# Substitutions in a minibinder against a DUF4065 domain-containing protein

The target was a DUF4065 domain-containing protein from Alphaproteobacteria.

Target sequence: MELSRNRYGLKKEVFAMIPASFAAKHLCEISGWRLSNLQLQKLLYLADMNFVGATGERLVDEDFEAWDYGPVLPSLYHRCKSFGSKSVPDVFWGVGSIAGRPEAEMLDTAWENLKSQSPGQLVENTHWDQGAWAKRYVPGAKGVKIATGDMIEEYRRRVQ

Starting binder sequence: DEVIKTYKKVKSNMSPEMKAKFESLFQQYLKASDDGDDEGMKKLYREMVKVLLKYAFEYQFSKLKKKKKKK

Backbone model:
């Protein structure tokens, strides 16, 4: 029966994990460069949590950490932090485009379905007390990583 | 596969249209596999994942939209 199926090897080559900067640059591009650091972090978390819930594989090649204001990709945060609550300009000058790649299609899908949410709605969504952030968050602690298994569990609670 | 396992877990909450779309894509995926159509398999796999993502976002977004009360 194994001879009639190529599911494992071929399926793994459909998606590759992408660096946080590539994913963030893509979101900025398709939104018209109007997203703040906070919005980028929350959109990426919601996209990745739902992607790993659906597929078993992460979309972004970096761990989220549980910070005071929700899940954060530290490398992306530090790249964007100087702009505060303002829109993040093209700080991705060394980052290639992923337009047309399968991973970008997943980000397109996330953006199309989440673009109407305000920054406050995005924060509320990622602070859900049944979610992965709430499970790991320790006030005053730094570097507390959000486990992939907890992201999958959050997905299941949200969509079932 | 994980995508199929996920579908089985969430399909009872999906609209009839989304279920029909996913199952049609899955049947096309199986046919592409039987035909050795690797590019078709890759495309259909992406489409199945997009259906699951759209379901997840629409389900969650619909609940948020109802709570905020449209104006």
């Amino acid at each position: 029966m194994e001879l009639s199926r190529n599911r494992y090897g071929l399926k793994k080559e459909v998606f590759a994990m992408i660096p946080a900067s590539f994913a963030a640059k893509h979101l900025c591009e398709i939104s018209g460069w109007r997203l703040s650091n906070l919005q980028l972090q929350k959109l990426l978390y919601l996209a990745d949590m739902n992607f790993v819930g659906a597929t078993g594989e992460r979309l972004v090649d970096e761990d989220f950490e549980a910070w005071d204001y929700g899940p954060v990709l530290p490398s992306l945060y530090h790249r964007c932090k100087s702009f505060g609550s303002k829109s993040v300009p093209d700080v991705f000058w060394g980052v290639g485009s992923i337009a047309g790649r399968p991973e970008a299609e997943m980000l397109d899908t996330a953006w199309e379905n989440l673009k109407s949410q305000s920054p406050g709605q995005l924060v509320e969504n990622t602070h859900w007390d049944q979610g992965a952030w709430a499970k790991r968050y320790v006030p005053g602690a730094k570097g507390v990583k959000i486990a992939t298994g907890d992201m999958i569990e959050e997905y299941r609670r949200r969509v079932q | 596969d994980e995508v199929i396992k996920t579908y089985k877990k969430v399909k009872s909450n999906m609209s009839p249209e989304m279920k029909a779309k996913f199952e049609s894509l899955f049947q096309q995926y199986l046919k592409a596999s039987d035909d050795g159509d690797d590019e078709g398999m890759k495309k259909l796999y992406r489409e199945m994942v997009k259906v699951l993502l759209k379901y997840a976002f629409e389900y969650q977004f619909s609940k948020l939209k109802k709570k905020k009360k449209k104006k």

All structures and binding outcomes described here were computed, and none rests on a laboratory measurement.

1. Phe57Ser, in the binder's third helix, sent computed binding sharply down. The phenylalanine ring had rested against target Asn50, Thr109, Ala110, Asn113 and Leu114, whereas serine reached only Thr109, and the binder shifted position. A small polar group probably could not fill this partly nonpolar site. The starting design remained the baseline, the best design so far and the parent of the next variant.

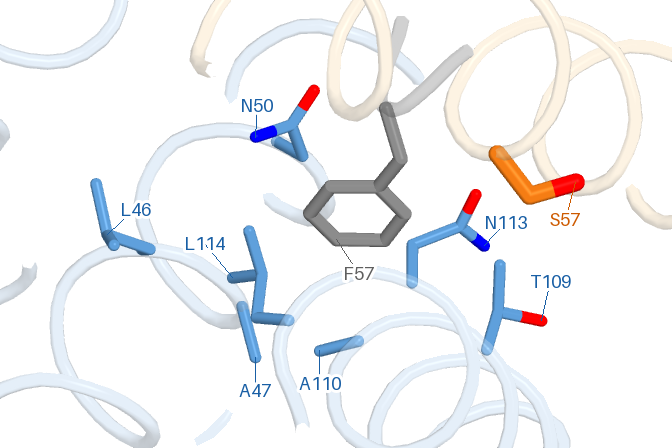
Phe57Ser, with the old side chain in gray, the new in orange and target residues, including Asn50, Thr109 and Leu114, in blue. Only one of the repeated predictions is pictured each time, with dashes for its possible hydrogen bonds; the discussion ignores those that don't recur across predictions.

2. Lys42Phe/Val49Asp, both in helix 3, was predicted to be very harmful. Lys42 had touched target Leu10 and Val14, and Val49 had sat among target Phe15, Phe51, Thr55 and Met106. The variant could not be placed reliably, so its contacts were unknown. Burying a carboxylate among mostly hydrophobic residues was a plausible cause, though the substitutions were not separated.

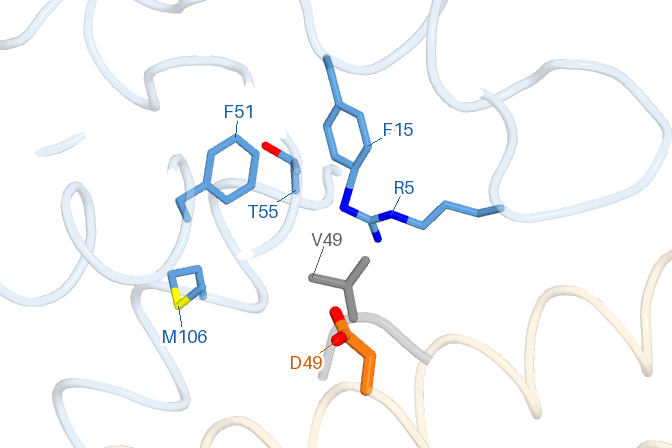
Val49Asp with target Phe15, Phe51, Thr55 and Met106.

3. Val49Asn made the design less likely to bind, by the model. Asparagine stayed against target Phe15 but lost Phe51, Thr55 and Met106. An amide needs hydrogen-bond partners when it leaves water, and this patch probably offered too few.

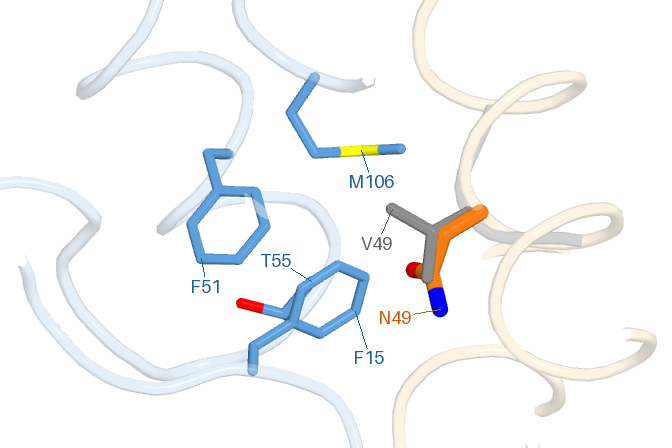
Val49Asn beside target Phe15, Phe51, Thr55 and Met106.

4. For Asn13Ser/Val49Tyr, the predicted effect was strongly negative, and no dependable model of the complex emerged. Asn13, in helix 1, had only grazed target Val159 and Gln160. The likelier problem, though not an isolated one, was a tyrosine too bulky for the space valine had occupied.

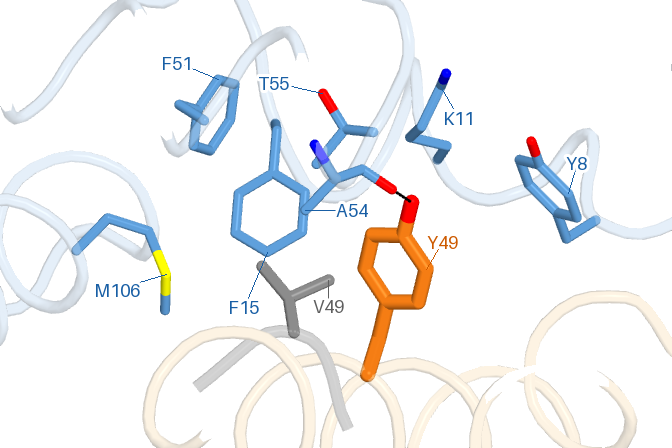
Val49Tyr with target Phe15, Phe51, Ala54 and Met106.

5. Tyr45Ile/Gln60Ile lowered computed binding. In helix 3, Tyr45 had spanned target Lys11, Val14 and Phe15, but the shorter isoleucine met only Val14. Ile60 lay against target Arg158 and Val159 without glutamine's hydrogen bond to Asn50. Either the lost aromatic surface or the lost amide could have mattered.

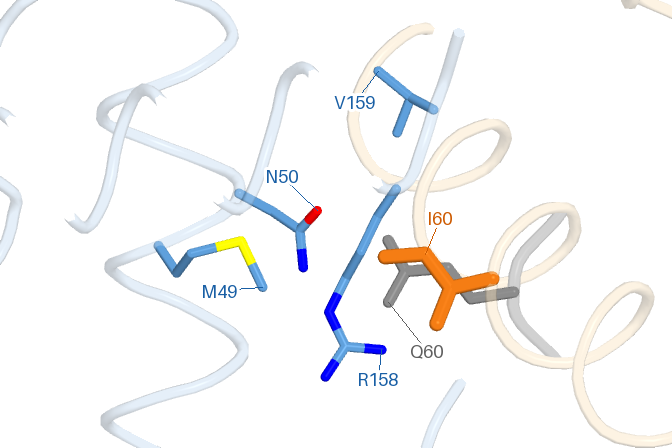
Gln60Ile near target Met49, Asn50, Arg158 and Val159.

6. Phe57Trp/Gln60Trp was predicted to be harmless, but brought no gain and was not kept. Trp57 retained most of phenylalanine's partners, exchanging target Thr109 for Leu46 and Ala47. Trp60 gave up the hydrogen bond but covered target Met49, Asn50, Arg158 and Val159. The region appeared to accommodate large rings, whose packing may have offset the missing bond.

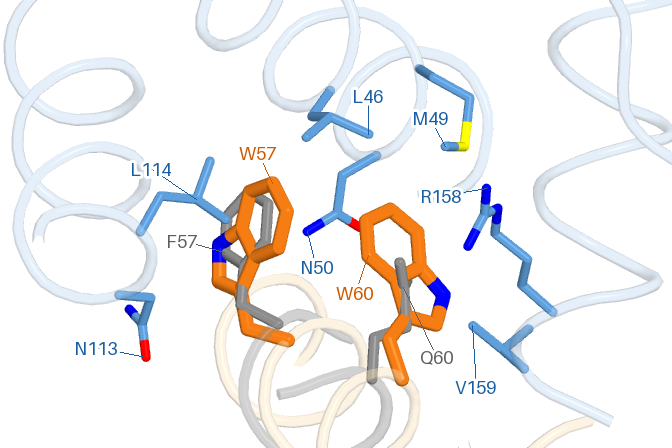
Phe57Trp/Gln60Trp with target Leu46, Met49, Asn50, Leu114 and Arg158.

7. With Ala56Gly, computed binding went up, and the variant became the baseline. This helix 3 alanine had lightly brushed target Asn50, Tyr155 and Val159; glycine brushed only Asn50 and Val159, while the neighbouring binder Phe57 gained contact with target Ala47. Glycine usually destabilizes a helix, but removing a methyl group may have let the ring settle closer.

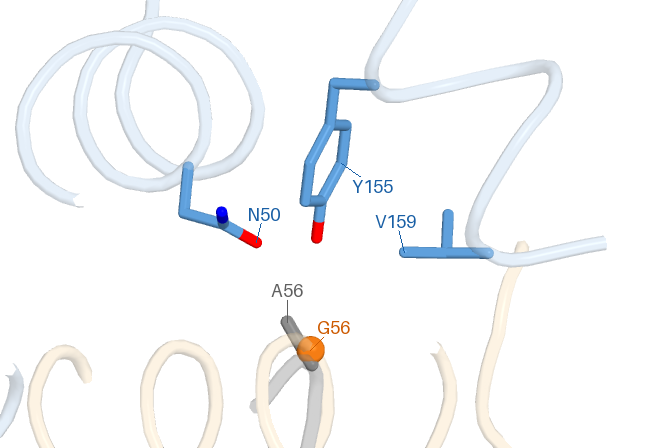
Ala56Gly beside target Asn50, Tyr155 and Val159.

8. Phe61Ile/Lys67Glu, toward the end of helix 3, was predicted to be helpful, and both substitutions were carried forward. Isoleucine met target Gln117 as phenylalanine had, so that contact needed no ring. Lys67 had lacked a steady partner, and Glu67 merely skimmed target Trp128. These small differences did not explain the gain.

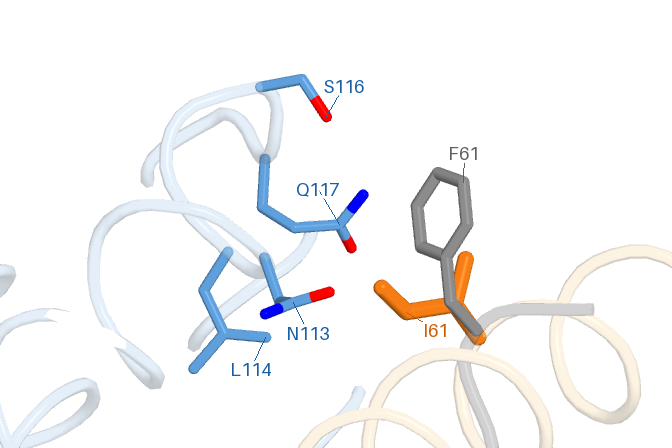
Phe61Ile near target Asn113, Leu114, Ser116 and Gln117.

9. Gln60Glu/Leu64Gln had a negative predicted effect. Glu60 stayed against target Arg158 but formed no salt bridge and lost the hydrogen bond to Asn50. One turn along, binder position 64 traded packing against target Asn125 for a hydrogen bond to the target's Gln121 backbone. The more polar pair may not have repaid the cost of shedding water.

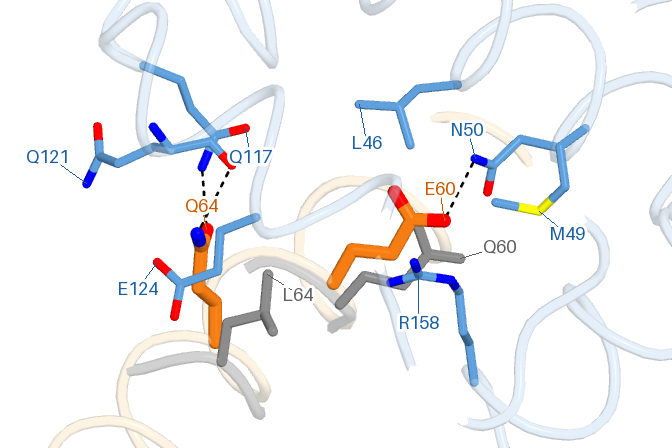
Gln60Glu/Leu64Gln with target Asn50, Gln121 and Arg158.

10. Glu2Lys/Tyr59Lys left computed binding about level, and the baseline stood. In helix 1, Lys2 still touched target Thr55 and added Gly56, but a salt bridge to target Arg156 gave way to neighbouring positive charges. Tyr59 had covered target Arg158, Val159 and Gln160; lysine kept Val159 and hydrogen-bonded to the Gln160 backbone. Gains and losses may have cancelled.

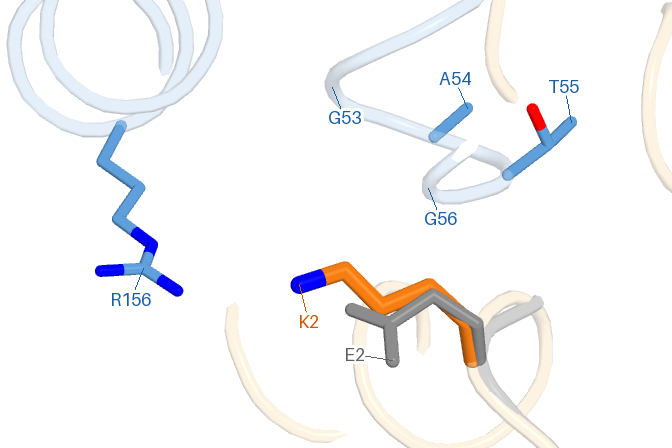
Glu2Lys beside target Thr55, Gly56 and Arg156.

11. The predicted effect of Met41Gln/Arg46His, in helix 3, was neutral, and neither substitution was adopted. Gln41 lost methionine's contact with target Lys11. His46 kept target Phe15 and Pro102 and added Val14, but lacked arginine's salt bridge to Glu105. That ion pair seemed dispensable in this setting.

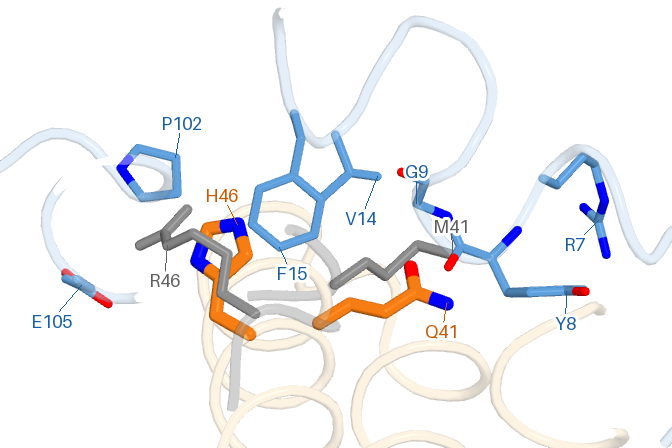
Met41Gln/Arg46His with target Val14, Phe15, Pro102 and Glu105.

12. Leu53Ala made the design far less likely to bind, by the model. From the middle of helix 3, leucine had pressed against target Asn50, Phe51, Met106 and Thr109, whereas alanine scarcely reached Asn50. Shortening the side chain probably left a cavity at the hydrophobic centre of the interface.

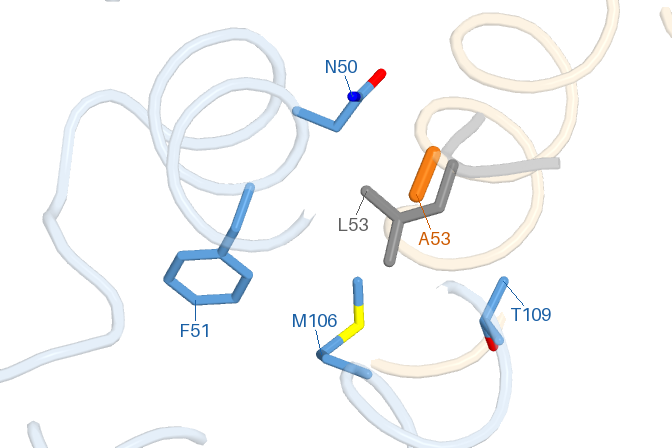
Leu53Ala among target Asn50, Phe51, Met106 and Thr109.

13. Computed binding went down with Lys50His. This helix 3 lysine had lain along target Met106 and formed a salt bridge with Glu105. Histidine, shorter and mostly uncharged, hydrogen-bonded to target Thr109 instead. The result suggested that lysine's combination of reach and positive charge was worth more than the new bond.

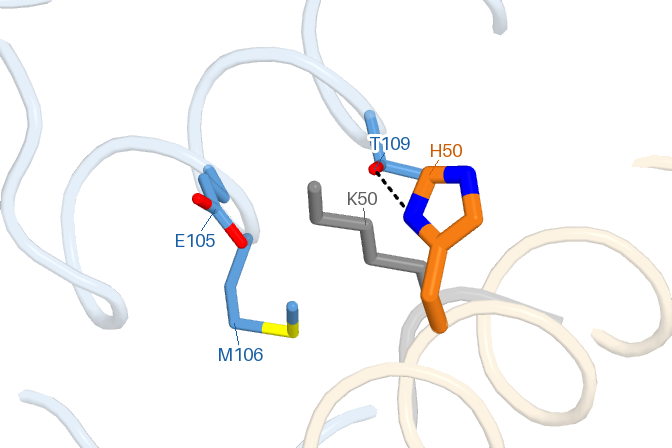
Lys50His near target Glu105, Met106 and Thr109.

14. Tyr7Leu/Arg46Lys was predicted to be severely harmful. Tyr7, in helix 1, had made no lasting target contact, and leucine only grazed target Ala54. Lys46 touched target Val14 and Pro102 but lost Phe15 and the Glu105 salt bridge. The binder shifted, and its Thr6 lost hydrogen bonds to the target backbone at Gly53 and Ala54. Since variant 11 had tolerated losing the same bridge, disturbed packing of helix 1 was a possible, untested explanation.

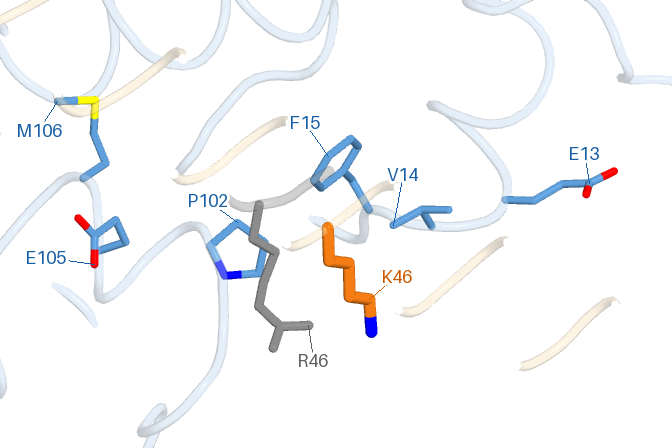
Arg46Lys with target Val14, Phe15, Pro102 and Glu105.

15. Leu30Glu/Lys42Asp made little difference to computed binding and was set aside. Position 30, in helix 2, had no steady target partner with either side chain. Lys42 had skimmed target Glu13, and Asp42 skimmed target Val14. Such marginal contact probably left little to gain or lose.

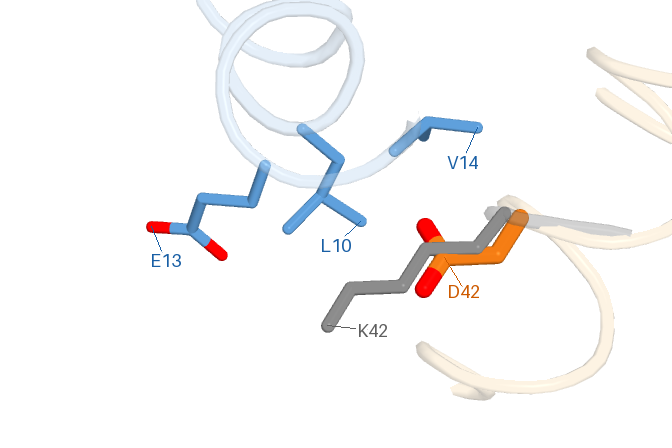
Lys42Asp beside target Leu10, Glu13 and Val14.

16. Phe57Ser, now made on the current baseline, had a negative predicted effect. The ring had contacted target Leu46, Ala47, Asn50, Ala110, Asn113 and Leu114. Serine touched Asn113 and hydrogen-bonded to Asn50, while binder Leu53 lost target Met106. The penalty was milder than in variant 1, but a polar bond apparently could not replace broad aromatic packing.

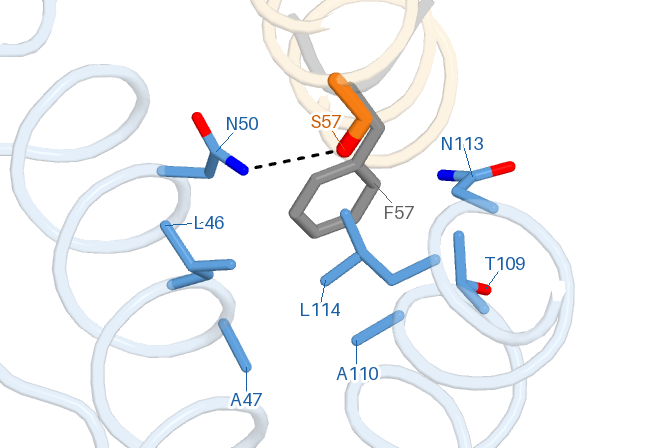
Phe57Ser among target Leu46, Ala47, Asn50, Asn113 and Leu114.

17. With Tyr29Phe/Lys42Thr, computed binding fell steeply. Tyr29, in helix 2, had only brushed target Leu10 and Lys11, whereas phenylalanine settled against Tyr8 and Leu10. Binder position 42 remained peripheral, grazing target Leu10 and Val14 in place of Glu13. The contacts did not account for the drop, and neither substitution could be blamed alone.

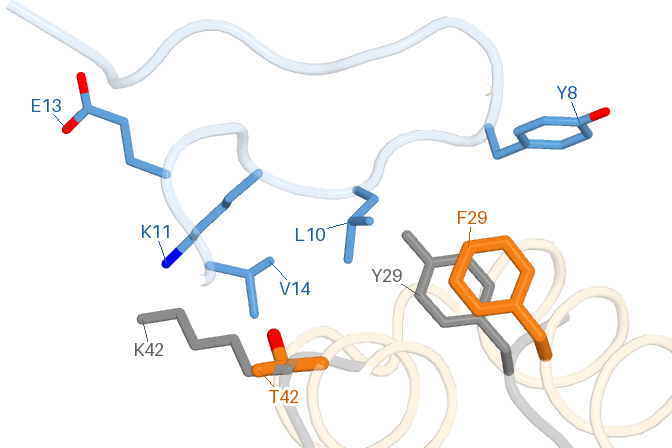
Tyr29Phe/Lys42Thr with target Tyr8, Leu10, Lys11 and Val14.

18. Asp1Met/Lys42Glu had a positive predicted effect, and both substitutions entered the baseline. The binder's first residue merely exchanged a glancing contact with target Leu10 for one with Tyr8. Glu42, unlike the loosely engaged lysine, lay against target Lys12 and Val14 and formed a salt bridge with Lys12. Glutamate may have supplied reach that aspartate lacked in variant 15, although its contribution was not isolated.

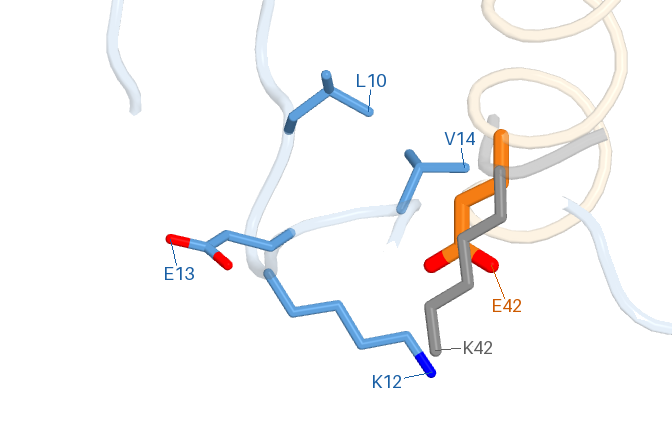
Lys42Glu near target Leu10, Lys12, Glu13 and Val14.

19. Glu2Gln was predicted to be neither helpful nor harmful and was not retained. Glutamine rested on target Thr55 just as glutamate had. Together with variant 10, this suggested that charge mattered little at this end of helix 1.

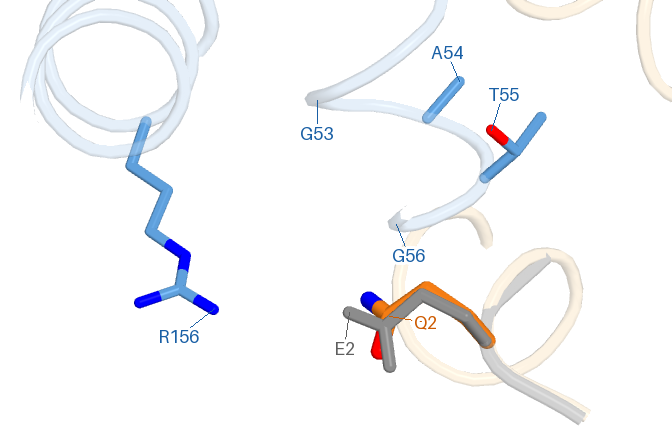
Glu2Gln beside target Thr55, Gly56 and Arg156.

The best design overall was variant 18, which carried Asp1Met/Lys42Glu/Ala56Gly/Phe61Ile/Lys67Glu. Its interface was modelled with confidence, and its computed binding was far above that of the starting design.

Final binder sequence: MEVIKTYKKVKSNMSPEMKAKFESLFQQYLKASDDGDDEGMEKLYREMVKVLLKYGFEYQISKLKKEKKKK

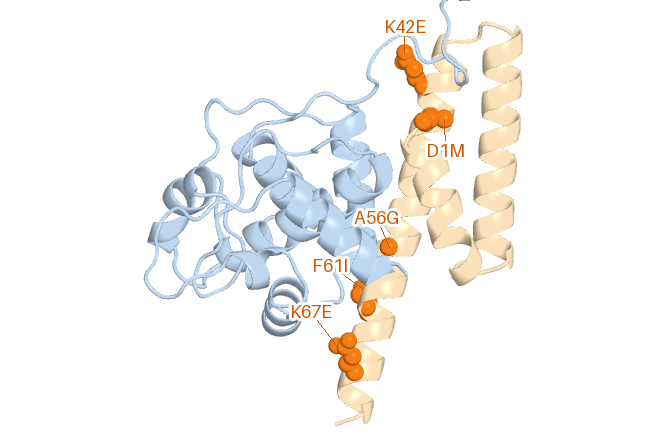
The final complex, with the target in pale blue, the binder in pale orange and side chains that differ from the start as orange spheres.

The predictions favored a binder that presented a hydrophobic stripe along helix 3. Position 49 suited a compact nonpolar residue such as valine, and position 53 the longer leucine, both facing target Phe51 and Met106. Position 57 called for a large aromatic ring against target Leu46, Ala47, Ala110 and Leu114, and beside it glycine was preferred to alanine at 56.

Around this core, the preferred binder paired Lys50 with target Glu105. Paired substitutions gave less direct support for Glu42 against target Lys12, Tyr45 over target Val14 and Phe15, Gln60 bonded to target Asn50, and Ile61 together with Glu67. Binder positions 2, 30, 41 and 59 appeared tolerant of the replacements tried.

The predictions argued against polar or bulky residues at binder position 49, small ones at 53 or 57, and histidine at 50. They also disfavored Tyr7Leu/Arg46Lys and Tyr29Phe/Lys42Thr, where modest-looking changes outside the core carried large computed penalties.